Engineer: A phenylalanine on one strand marks this site on the molybdopterin synthase sulfur carrier subunit from leotiomyceta.

The target's sequence is: MSSSKVPTGHFKILYFASASSYTLKDSEVLPAPLPIAKLFDTLDERYRGMKGKVLESCLVTVNLEYVDVPEVAHVETASDYIICEGDEVAIIPPVSSG

The starting design, an 85-residue minibinder, is: GPAERALRRFARAIDAMVDGNVAVIRDLKPRFSRAELDEAFGRITAQYRYLRDAIPDDTRDSRRHKREVVKGVLRFAHRWNEIVR

In silico complex, binder last:
């Protein structure tokens, strides 16, 4: 797959299955840096309802590594993981939630 | 060395798994709704997650094997998008 160039200061995010259906995109670029703890809220702001409808229990990878997306309770509980310029993030939804 | 050969053999096994899963999706596509295909995606990707979680995270070789599984599920997911859109 030939992806478009990622602009300076951005990372690439890939959407699969129901995530692709919800966003109507296979991919896009988003401003970096972005703390992993804010990823789902950022997506929900762009695509209202996505957090509850799609992102629940989804798997997330950054540069071919699964990354735990911590509960957004307090800043201090957030992972130190920061999505950086040039990173590739993939959203891999689970089986449709029942 | 032996470790590198074992990793390459594992990677080929993962590639074969991907090819098999892609073939399943191609077979299902004309018969399944998008919602049914999305569910099949989830069932298939769960297999990769289960496999990855079953591999220990205690050595460099184990972590490399886990990484091959993640590469596999992402290759499957990309092929899915090409087929199903």
């Amino acid at each position: 797959m030939s992806s478009s160039k990622v602009p300076t200061g951005h990372f690439k995010i890939l959407y699969f299955a129901s995530a692709s259906s919800y966003t109507l995109k296979d991919s896009e670029v988003l401003p970096a840096p972005l703390p992993i703890a804010k990823l789902f809220d950022t997506l929900d702001e762009r695509y209202r309802g996505m957090k509850g409808k799609v992102l629940e229990s989804c798997l997330v990878t950054v540069n071919l590594e699964y990354v735990d997306v911590p509960e957004v309770a307090h800043v201090e509980t957030a992972s130190d993981y920061i999505i950086c310029e040039g990173d590739e993030v993939a959203i891999i939804p689970p089986v449709s939630s029942g | 060395g032996p470790a590198e050969r074992a990793l390459r053999r594992f990677a080929r096994a993962i590639d074969a798994m991907v090819d098999g899963n892609v073939a399943v999706i191609r077979d299902l596509k004309p018969r399944f709704s998008r919602a049914e295909l999305d569910e099949a995606f989830g069932r298939i990707t769960a297999q990769y997650r289960y496999l990855r979680d079953a591999i220990p995270d205690d050595t460099r070789d184990s972590r490399r094997h886990k990484r091959e599984v993640v590469k596999g599920v992402l290759r499957f997911a990309h092929r899915w998008n090409e087929i199903v859109r």

How do they meet?

Analyst: Binder helices 2 and 3 cover the target's Phe16, Ala17, Leu59, Leu64, Tyr66 and Ile92. All structures and binding outcomes here are computed predictions, not measurements. Each variant is made from the baseline, the best design so far, and compared with it.

Engineer: Binder Phe41 rests against target Phe16, Ala17 and Ile92, and binder Arg67 forms a salt bridge with target Glu65. Phe41Val/Arg67His: good idea or bad idea for binding?

Analyst: Bad idea; predicted binding drops. The variant has no reliable placement on the target. Valine may underfill a hydrophobic patch, or histidine may lose the charge pairing.

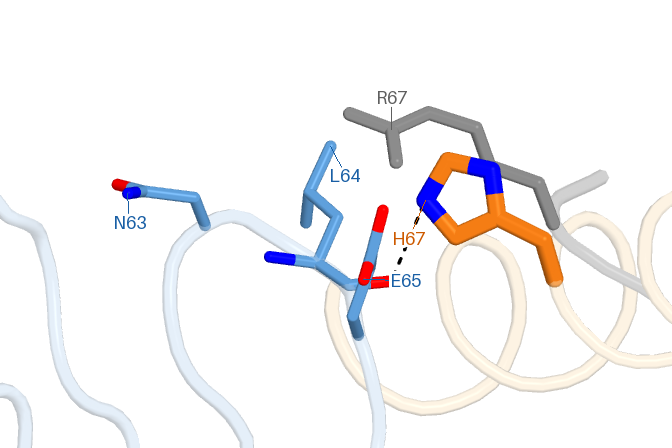
Arg67His near target Asn63, Leu64 and Glu65, with the old side chain gray, the new one orange and target residues blue. Only one of the repeated predictions is pictured each time, with dashes for its possible hydrogen bonds; only those that persist from model to model count as bonds in the text.

Engineer: Binder Glu39 grazes target Val95 and Ser96, and binder Gly42 grazes target Pro93, Pro94 and Val95. Does Glu39Leu/Gly42Ile give better affinity than the baseline has?

Analyst: No, poorer predicted affinity, with uncertain docking. A branched side chain may not fit where glycine meets that loop, though either mutation could be responsible.

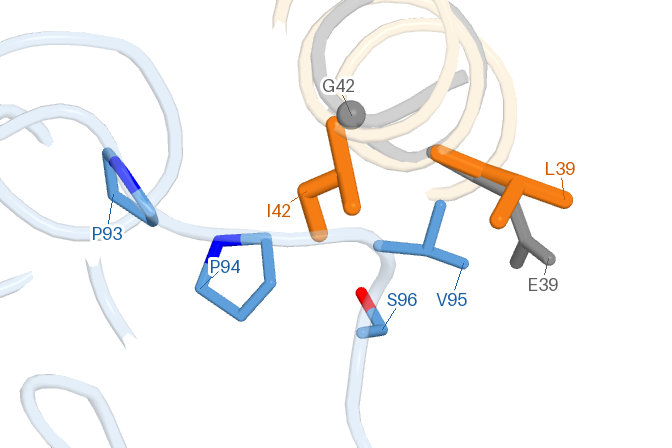
Glu39Leu/Gly42Ile laid onto the baseline's pose, beside target Pro93, Pro94, Val95 and Ser96.

Engineer: Binder Ala77 sits against target Phe16, while binder Glu39 skims the Val95 loop. Tell me whether Glu39Thr/Ala77Thr affects binding.

Analyst: It seems to: modelled binding weakens. No dependable complex emerges. Threonine might crowd the target's ring, and its branching suits helices poorly at either position.

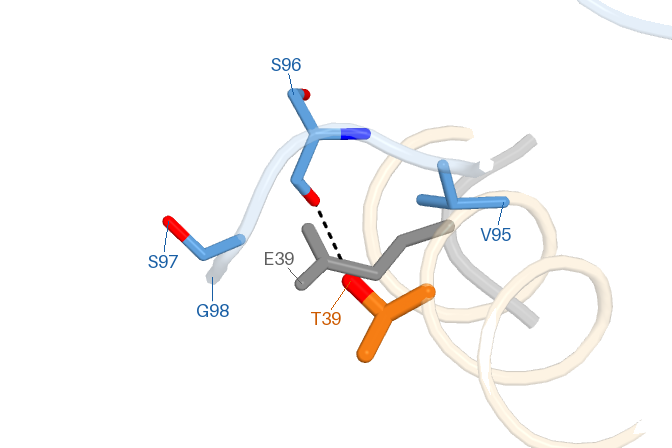
Glu39Thr beside target Val95, Ser96, Ser97 and Gly98.

Engineer: Binder Asp38 lightly touches target Ala17, Ser18 and Ser21. Will the target be bound less tightly after Asp38Asn?

Analyst: No, about equally tightly in the prediction, so the baseline stays. Asparagine still brushes Ala17 and Ser18, while binder Arg34 loses its hydrogen bond to the Ala17 backbone. The negative charge appears dispensable.

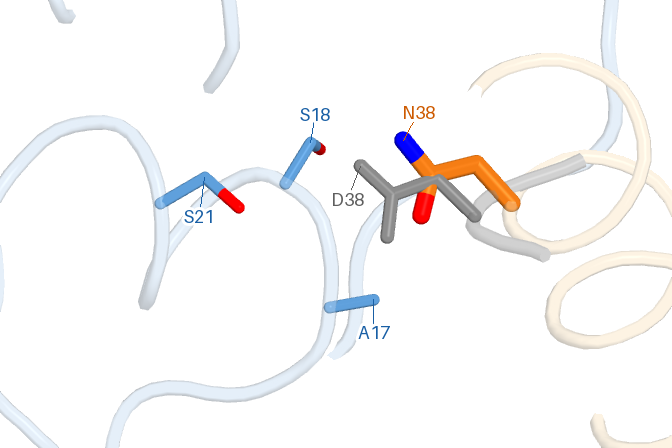
Asp38Asn beside target Ala17, Ser18 and Ser21.

Engineer: On binder helix 3, Lys71 leans on target Leu64, and Asn81 contacts target Phe16 and hydrogen-bonds to the Tyr15 backbone. Describe the binding consequence of Lys71Tyr/Asn81Phe.

Analyst: Decline, as computed. The new contacts are uncertain, but phenylalanine cannot make asparagine's hydrogen bond, which may contribute.

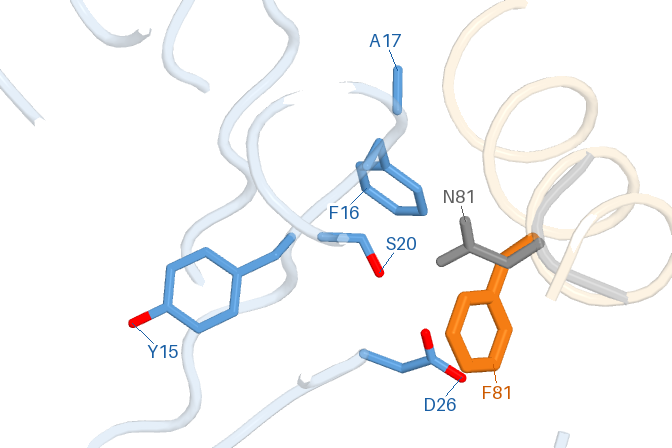
Asn81Phe laid onto the baseline's pose, near target Tyr15, Phe16 and Ala17.

Engineer: Binder Trp80 just reaches target Ala17, next to binder Asn81 and its backbone bond. Trp80Phe/Asn81Phe: good idea or bad idea?

Analyst: Bad idea; expected binding drops, and the binder's position is unresolved. Asn81Phe recurs, which casts suspicion on losing the amide without isolating it.

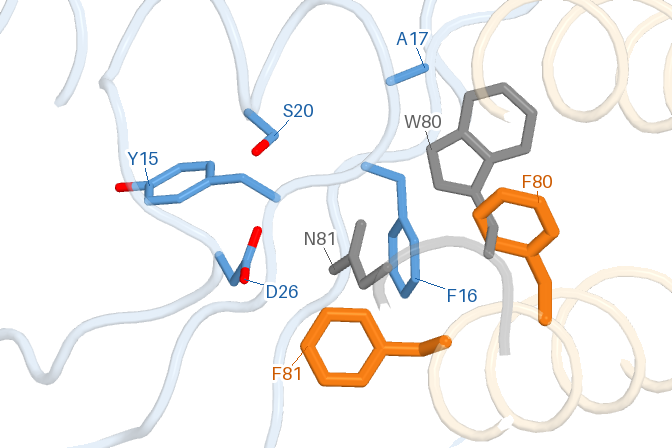
Trp80Phe/Asn81Phe near target Tyr15, Phe16, Ala17 and Asp26.

Engineer: Binder Thr45 touches target Ile92, and binder His78 touches target Phe16. Does Thr45Trp/His78Val give better affinity?

Analyst: No, poorer computed affinity, without a trustworthy pose. Tryptophan may be too large for threonine's space, or valine too short to reach Phe16.

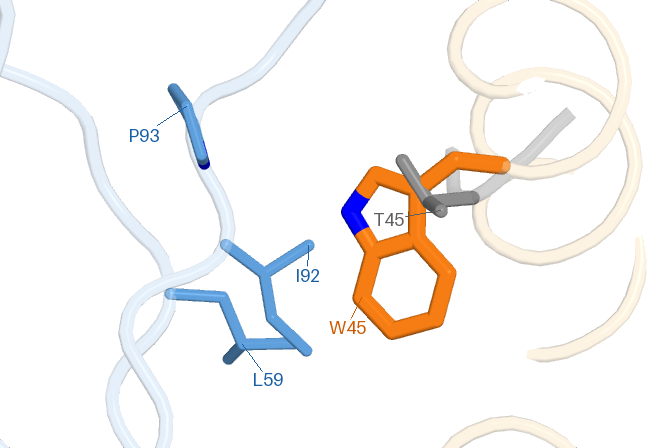
Thr45Trp beside target Leu59, Ile92 and Pro93.

Engineer: Binder His78 and Asn81 both lie against target Phe16. Tell me whether His78Ile/Asn81Tyr affects binding.

Analyst: It seems to: predicted binding weakens. The arrangement is unclear, but losing histidine's flat ring or asparagine's compact amide could spoil the fit around Phe16.

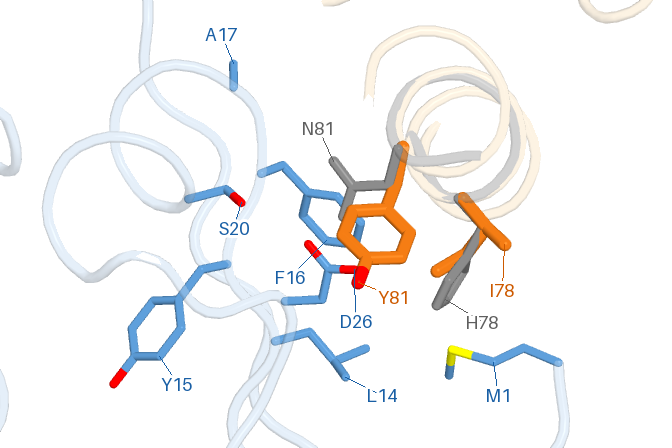
His78Ile/Asn81Tyr laid onto the baseline's pose, near target Leu14, Tyr15 and Phe16.

Engineer: Tyr50, on binder helix 2, has no lasting contact with the target. Will the target be bound less tightly after Tyr50Met?

Analyst: No, more tightly, by prediction, and this becomes the baseline. Methionine makes no steady target contact either, so the contacts don't explain the gain. The effect may be indirect, through the binder's own packing.

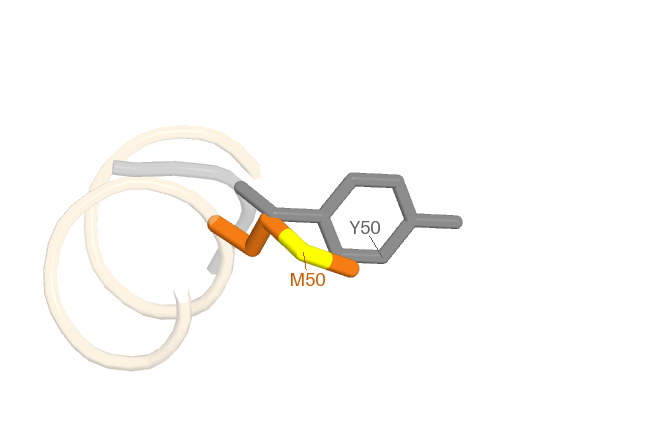
Tyr50Met, with no target residue close enough to draw.

Engineer: Binder His78 now touches target Leu14 and Phe16, and binder Asn81 bonds to the target backbone at Tyr15 and Ala17. Describe the consequence of His78Tyr/Asn81Tyr.

Analyst: Decline, and a large one in the prediction. No convincing binding mode remains. Two tyrosines may crowd this strand while giving up the amide's hydrogen bonds.

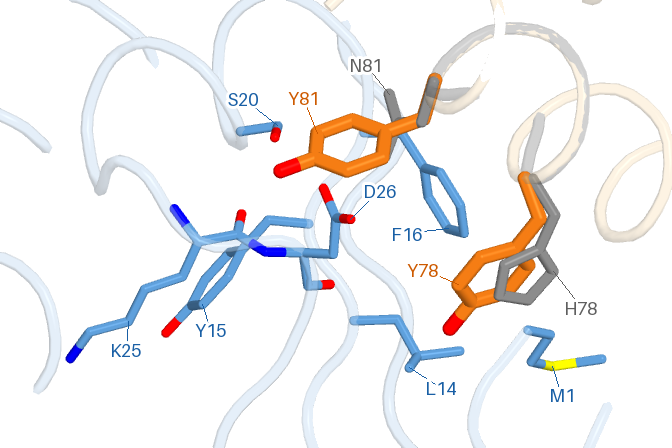
His78Tyr/Asn81Tyr laid onto the baseline's pose, near target Leu14, Tyr15, Phe16 and Asp26.

Engineer: Binder Val73 only grazes target Tyr66, as binder Glu39 does target Val95 and Ser96. Glu39Asn/Val73Met: good idea or bad idea?

Analyst: Good idea; predicted affinity rises sharply, and both mutations join the baseline. Met73 settles against target Tyr66 and Ile92, while binder Leu74 gives up Ile92. Asn39 still only skims the loop. Methionine's longer reach into the hydrophobic patch is a plausible cause, but neither mutation appears alone.

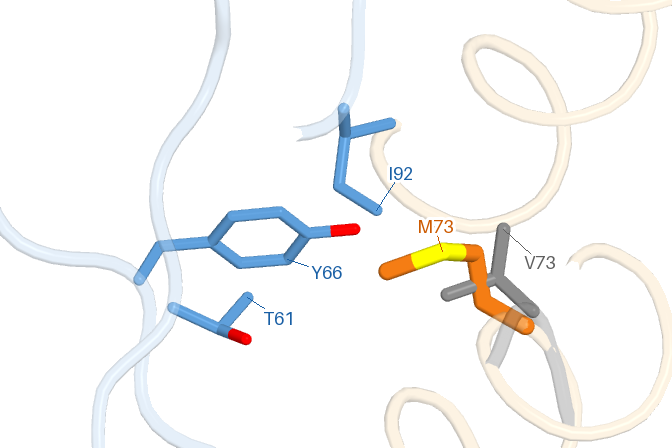
Val73Met beside target Thr61, Tyr66 and Ile92.

Engineer: In this baseline, binder Arg49 lies along target Tyr66. Does Arg49Val give better affinity?

Analyst: No, far poorer modelled affinity. Valine loses Tyr66 and scarcely reaches target Leu59. Binder Arg67 and Asn81 each lose a hydrogen bond to the target backbone, although binder Asp38 and Leu74 gain packing. Position 49 probably needs length.

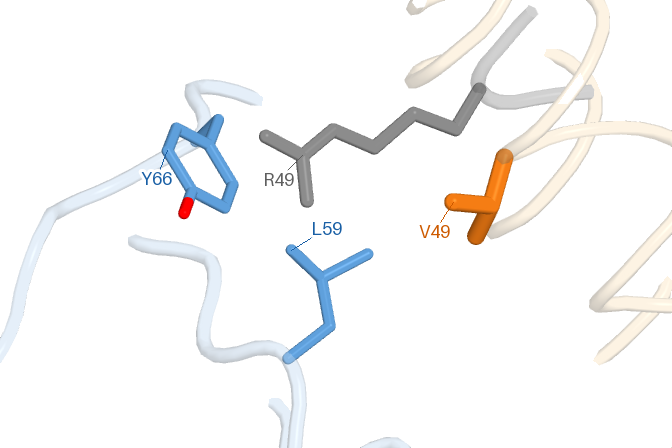
Arg49Val beside target Leu59 and Tyr66.

Engineer: Binder Phe41 still spans target Phe16, Ala17 and Ile92. Tell me whether Phe41Ile affects binding.

Analyst: It seems to: computed binding weakens greatly, leaving no credible docking. Isoleucine is hydrophobic too, so this single mutation suggests that the patch needs the ring's size and flat shape.

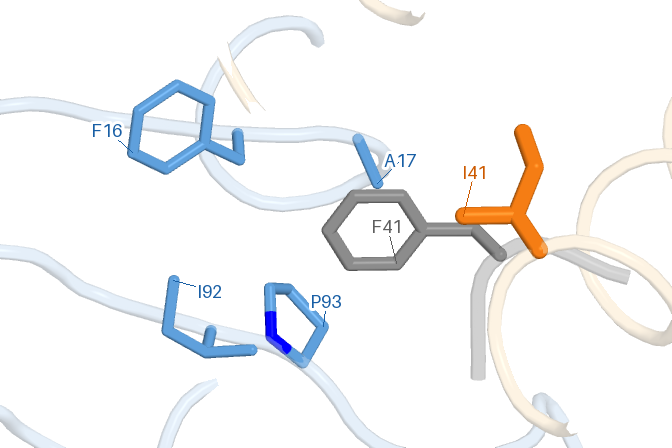
Phe41Ile laid onto the baseline's pose, among target Phe16, Ala17, Ile92 and Pro93.

Engineer: Binder Arg49 contacts target Tyr66, and binder Trp80 now rests on target Ala17. Will the target be bound less tightly after Arg49Lys/Trp80Phe?

Analyst: No, more tightly, as modelled, and both are carried forward. Lys49 reaches target Leu59 as well as Tyr66, Phe80 keeps Ala17, and binder Asp38 closes onto target Ala17 and Ser18. Binder Arg67 loses its contacts, including the salt bridge to target Glu65. Closer packing may outweigh that loss, though the credit can't be divided between the mutations.

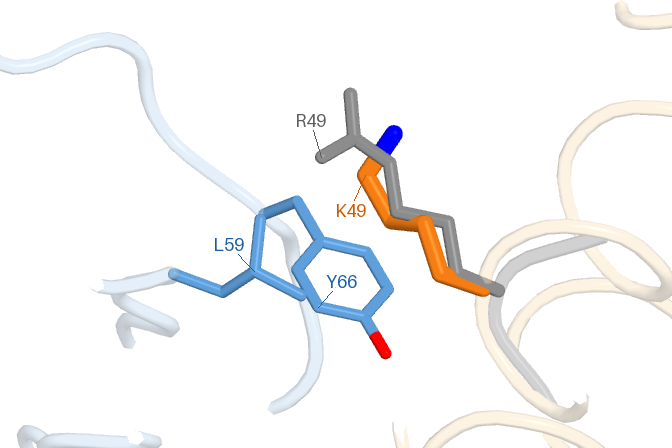
Arg49Lys beside target Leu59 and Tyr66.

Engineer: Binder Met73 nestles against target Tyr66 and Ile92. Describe the consequence of Met73Trp.

Analyst: Decline, predicted to be steep. The binder can't be placed with confidence. A rigid double ring probably overfills a space that accepts flexible methionine.

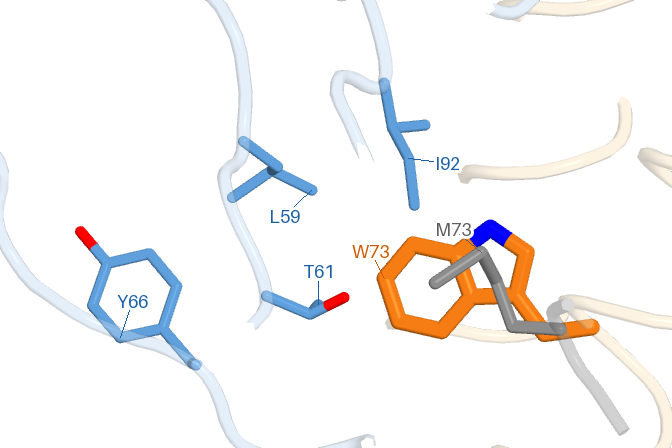
Met73Trp among target Leu59, Thr61, Tyr66 and Ile92.

Engineer: Binder Asp38 meets target Ala17 and Ser18, and binder Lys49 meets target Leu59 and Tyr66. Asp38Leu/Lys49Val: good idea or bad idea?

Analyst: Bad idea; expected binding drops a long way. Leucine keeps aspartate's partners, but valine again loses Tyr66 and only brushes Leu59. Binder Arg34 and Asn39 lose bonds to the target backbone, while binder Arg67 regains its salt bridge. Given Arg49Val, shortening position 49 is the likelier cause.

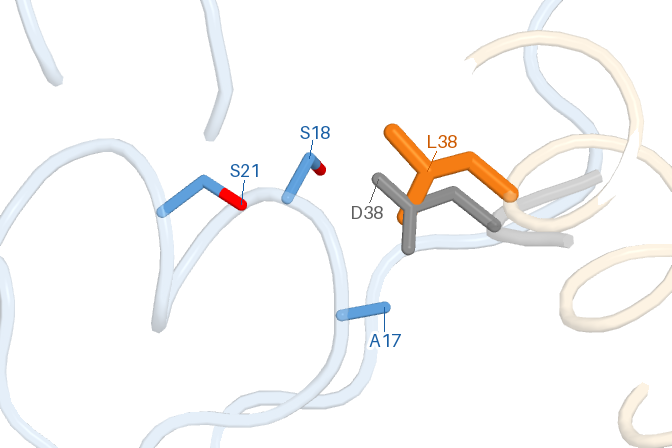
Asp38Leu beside target Ala17, Ser18 and Ser21.

Engineer: Binder Arg43 leans on target Val95, and binder Lys49 on target Leu59 and Tyr66. Does Arg43Ala/Lys49Met give better affinity?

Analyst: No, poorer predicted affinity. Met49 keeps both partners, but Ala43 hardly reaches Val95. Binder Val70 and Met73 come off target Tyr66, and the salt bridge to target Glu65 passes from binder Arg52 to Arg67. Reduced packing or the loss of positive charge could account for it.

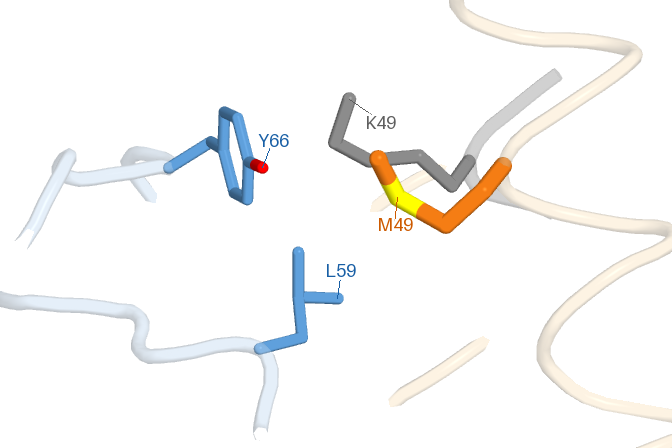
Lys49Met beside target Leu59 and Tyr66.

Engineer: Binder Arg52 pairs with target Glu65 and touches target Tyr66. Tell me whether Arg52Val affects binding.

Analyst: It doesn't appear to in the prediction, so the baseline stands. Valine keeps the Tyr66 contact without the salt bridge, suggesting that this charge pair adds little.

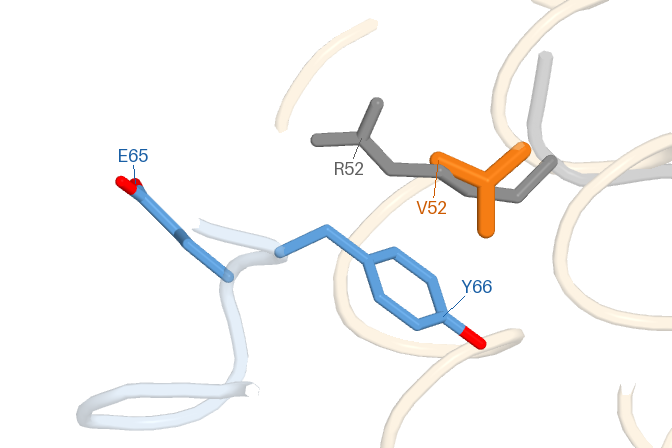
Arg52Val beside target Glu65 and Tyr66.

Engineer: Neither Met50 nor His65 of the binder touches the target consistently. Will the target be bound less tightly after Met50Ala/His65Tyr?

Analyst: No, about equally tightly, as computed, and neither mutation is kept. Neither new side chain makes steady target contact. Perhaps the earlier gain at position 50 owes more to removing tyrosine than to adding methionine.

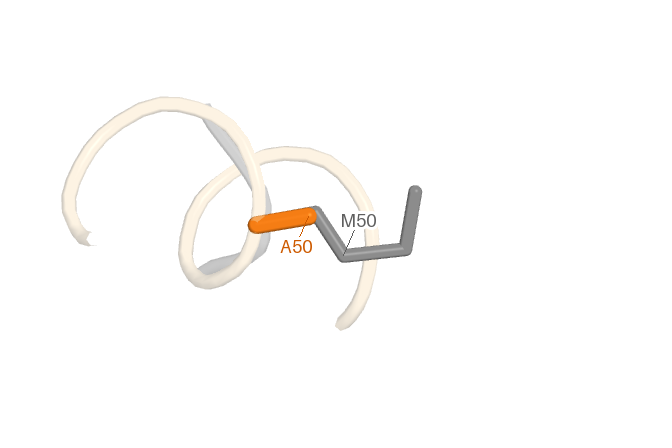
Met50Ala, with no target residue close enough to draw.

Engineer: Which design ranks best overall?

Analyst: The one carrying Glu39Asn/Arg49Lys/Tyr50Met/Val73Met/Trp80Phe. It is predicted to bind far better than the start, with a confidently modelled interface.

Its sequence is: GPAERALRRFARAIDAMVDGNVAVIRDLKPRFSRAELDNAFGRITAQYKMLRDAIPDDTRDSRRHKREVVKGMLRFAHRFNEIVR

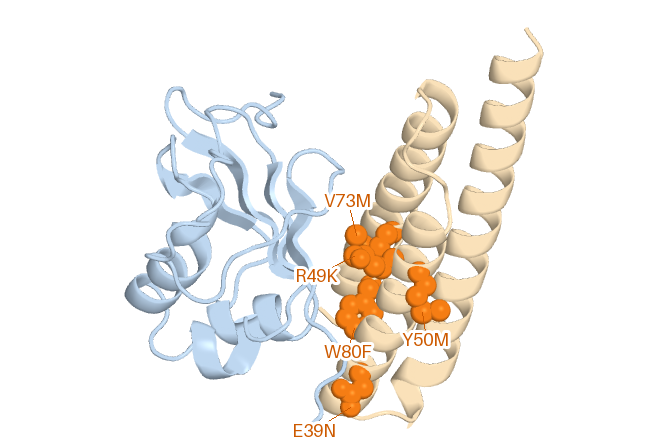
The whole final complex, target pale blue and binder pale orange, with side chains that differ from the start as orange spheres.

Engineer: What does this target want from a binder?

Analyst: The predictions favor closely fitted cover of its hydrophobic surface. On the binder, that means an aromatic ring at 41 over target Phe16, Ala17 and Ile92, a flexible methionine at 73 against target Tyr66 and Ile92, and a long side chain such as lysine at 49 across target Leu59 and Tyr66.

On evidence from paired mutations only, they also favor keeping the binder's small Ala77, flat His78 and backbone-bonding Asn81 around target Phe16, with little bulk at binder positions 42 and 45. Phenylalanine suffices at 80. The charges of binder Asp38 and Arg52 seem optional, and position 50, off the interface, does better with methionine than tyrosine.

They disfavor branched aliphatic replacements at binder position 41, valine at 49, tryptophan at 73 and, in every pairing tried, an aromatic ring at 81.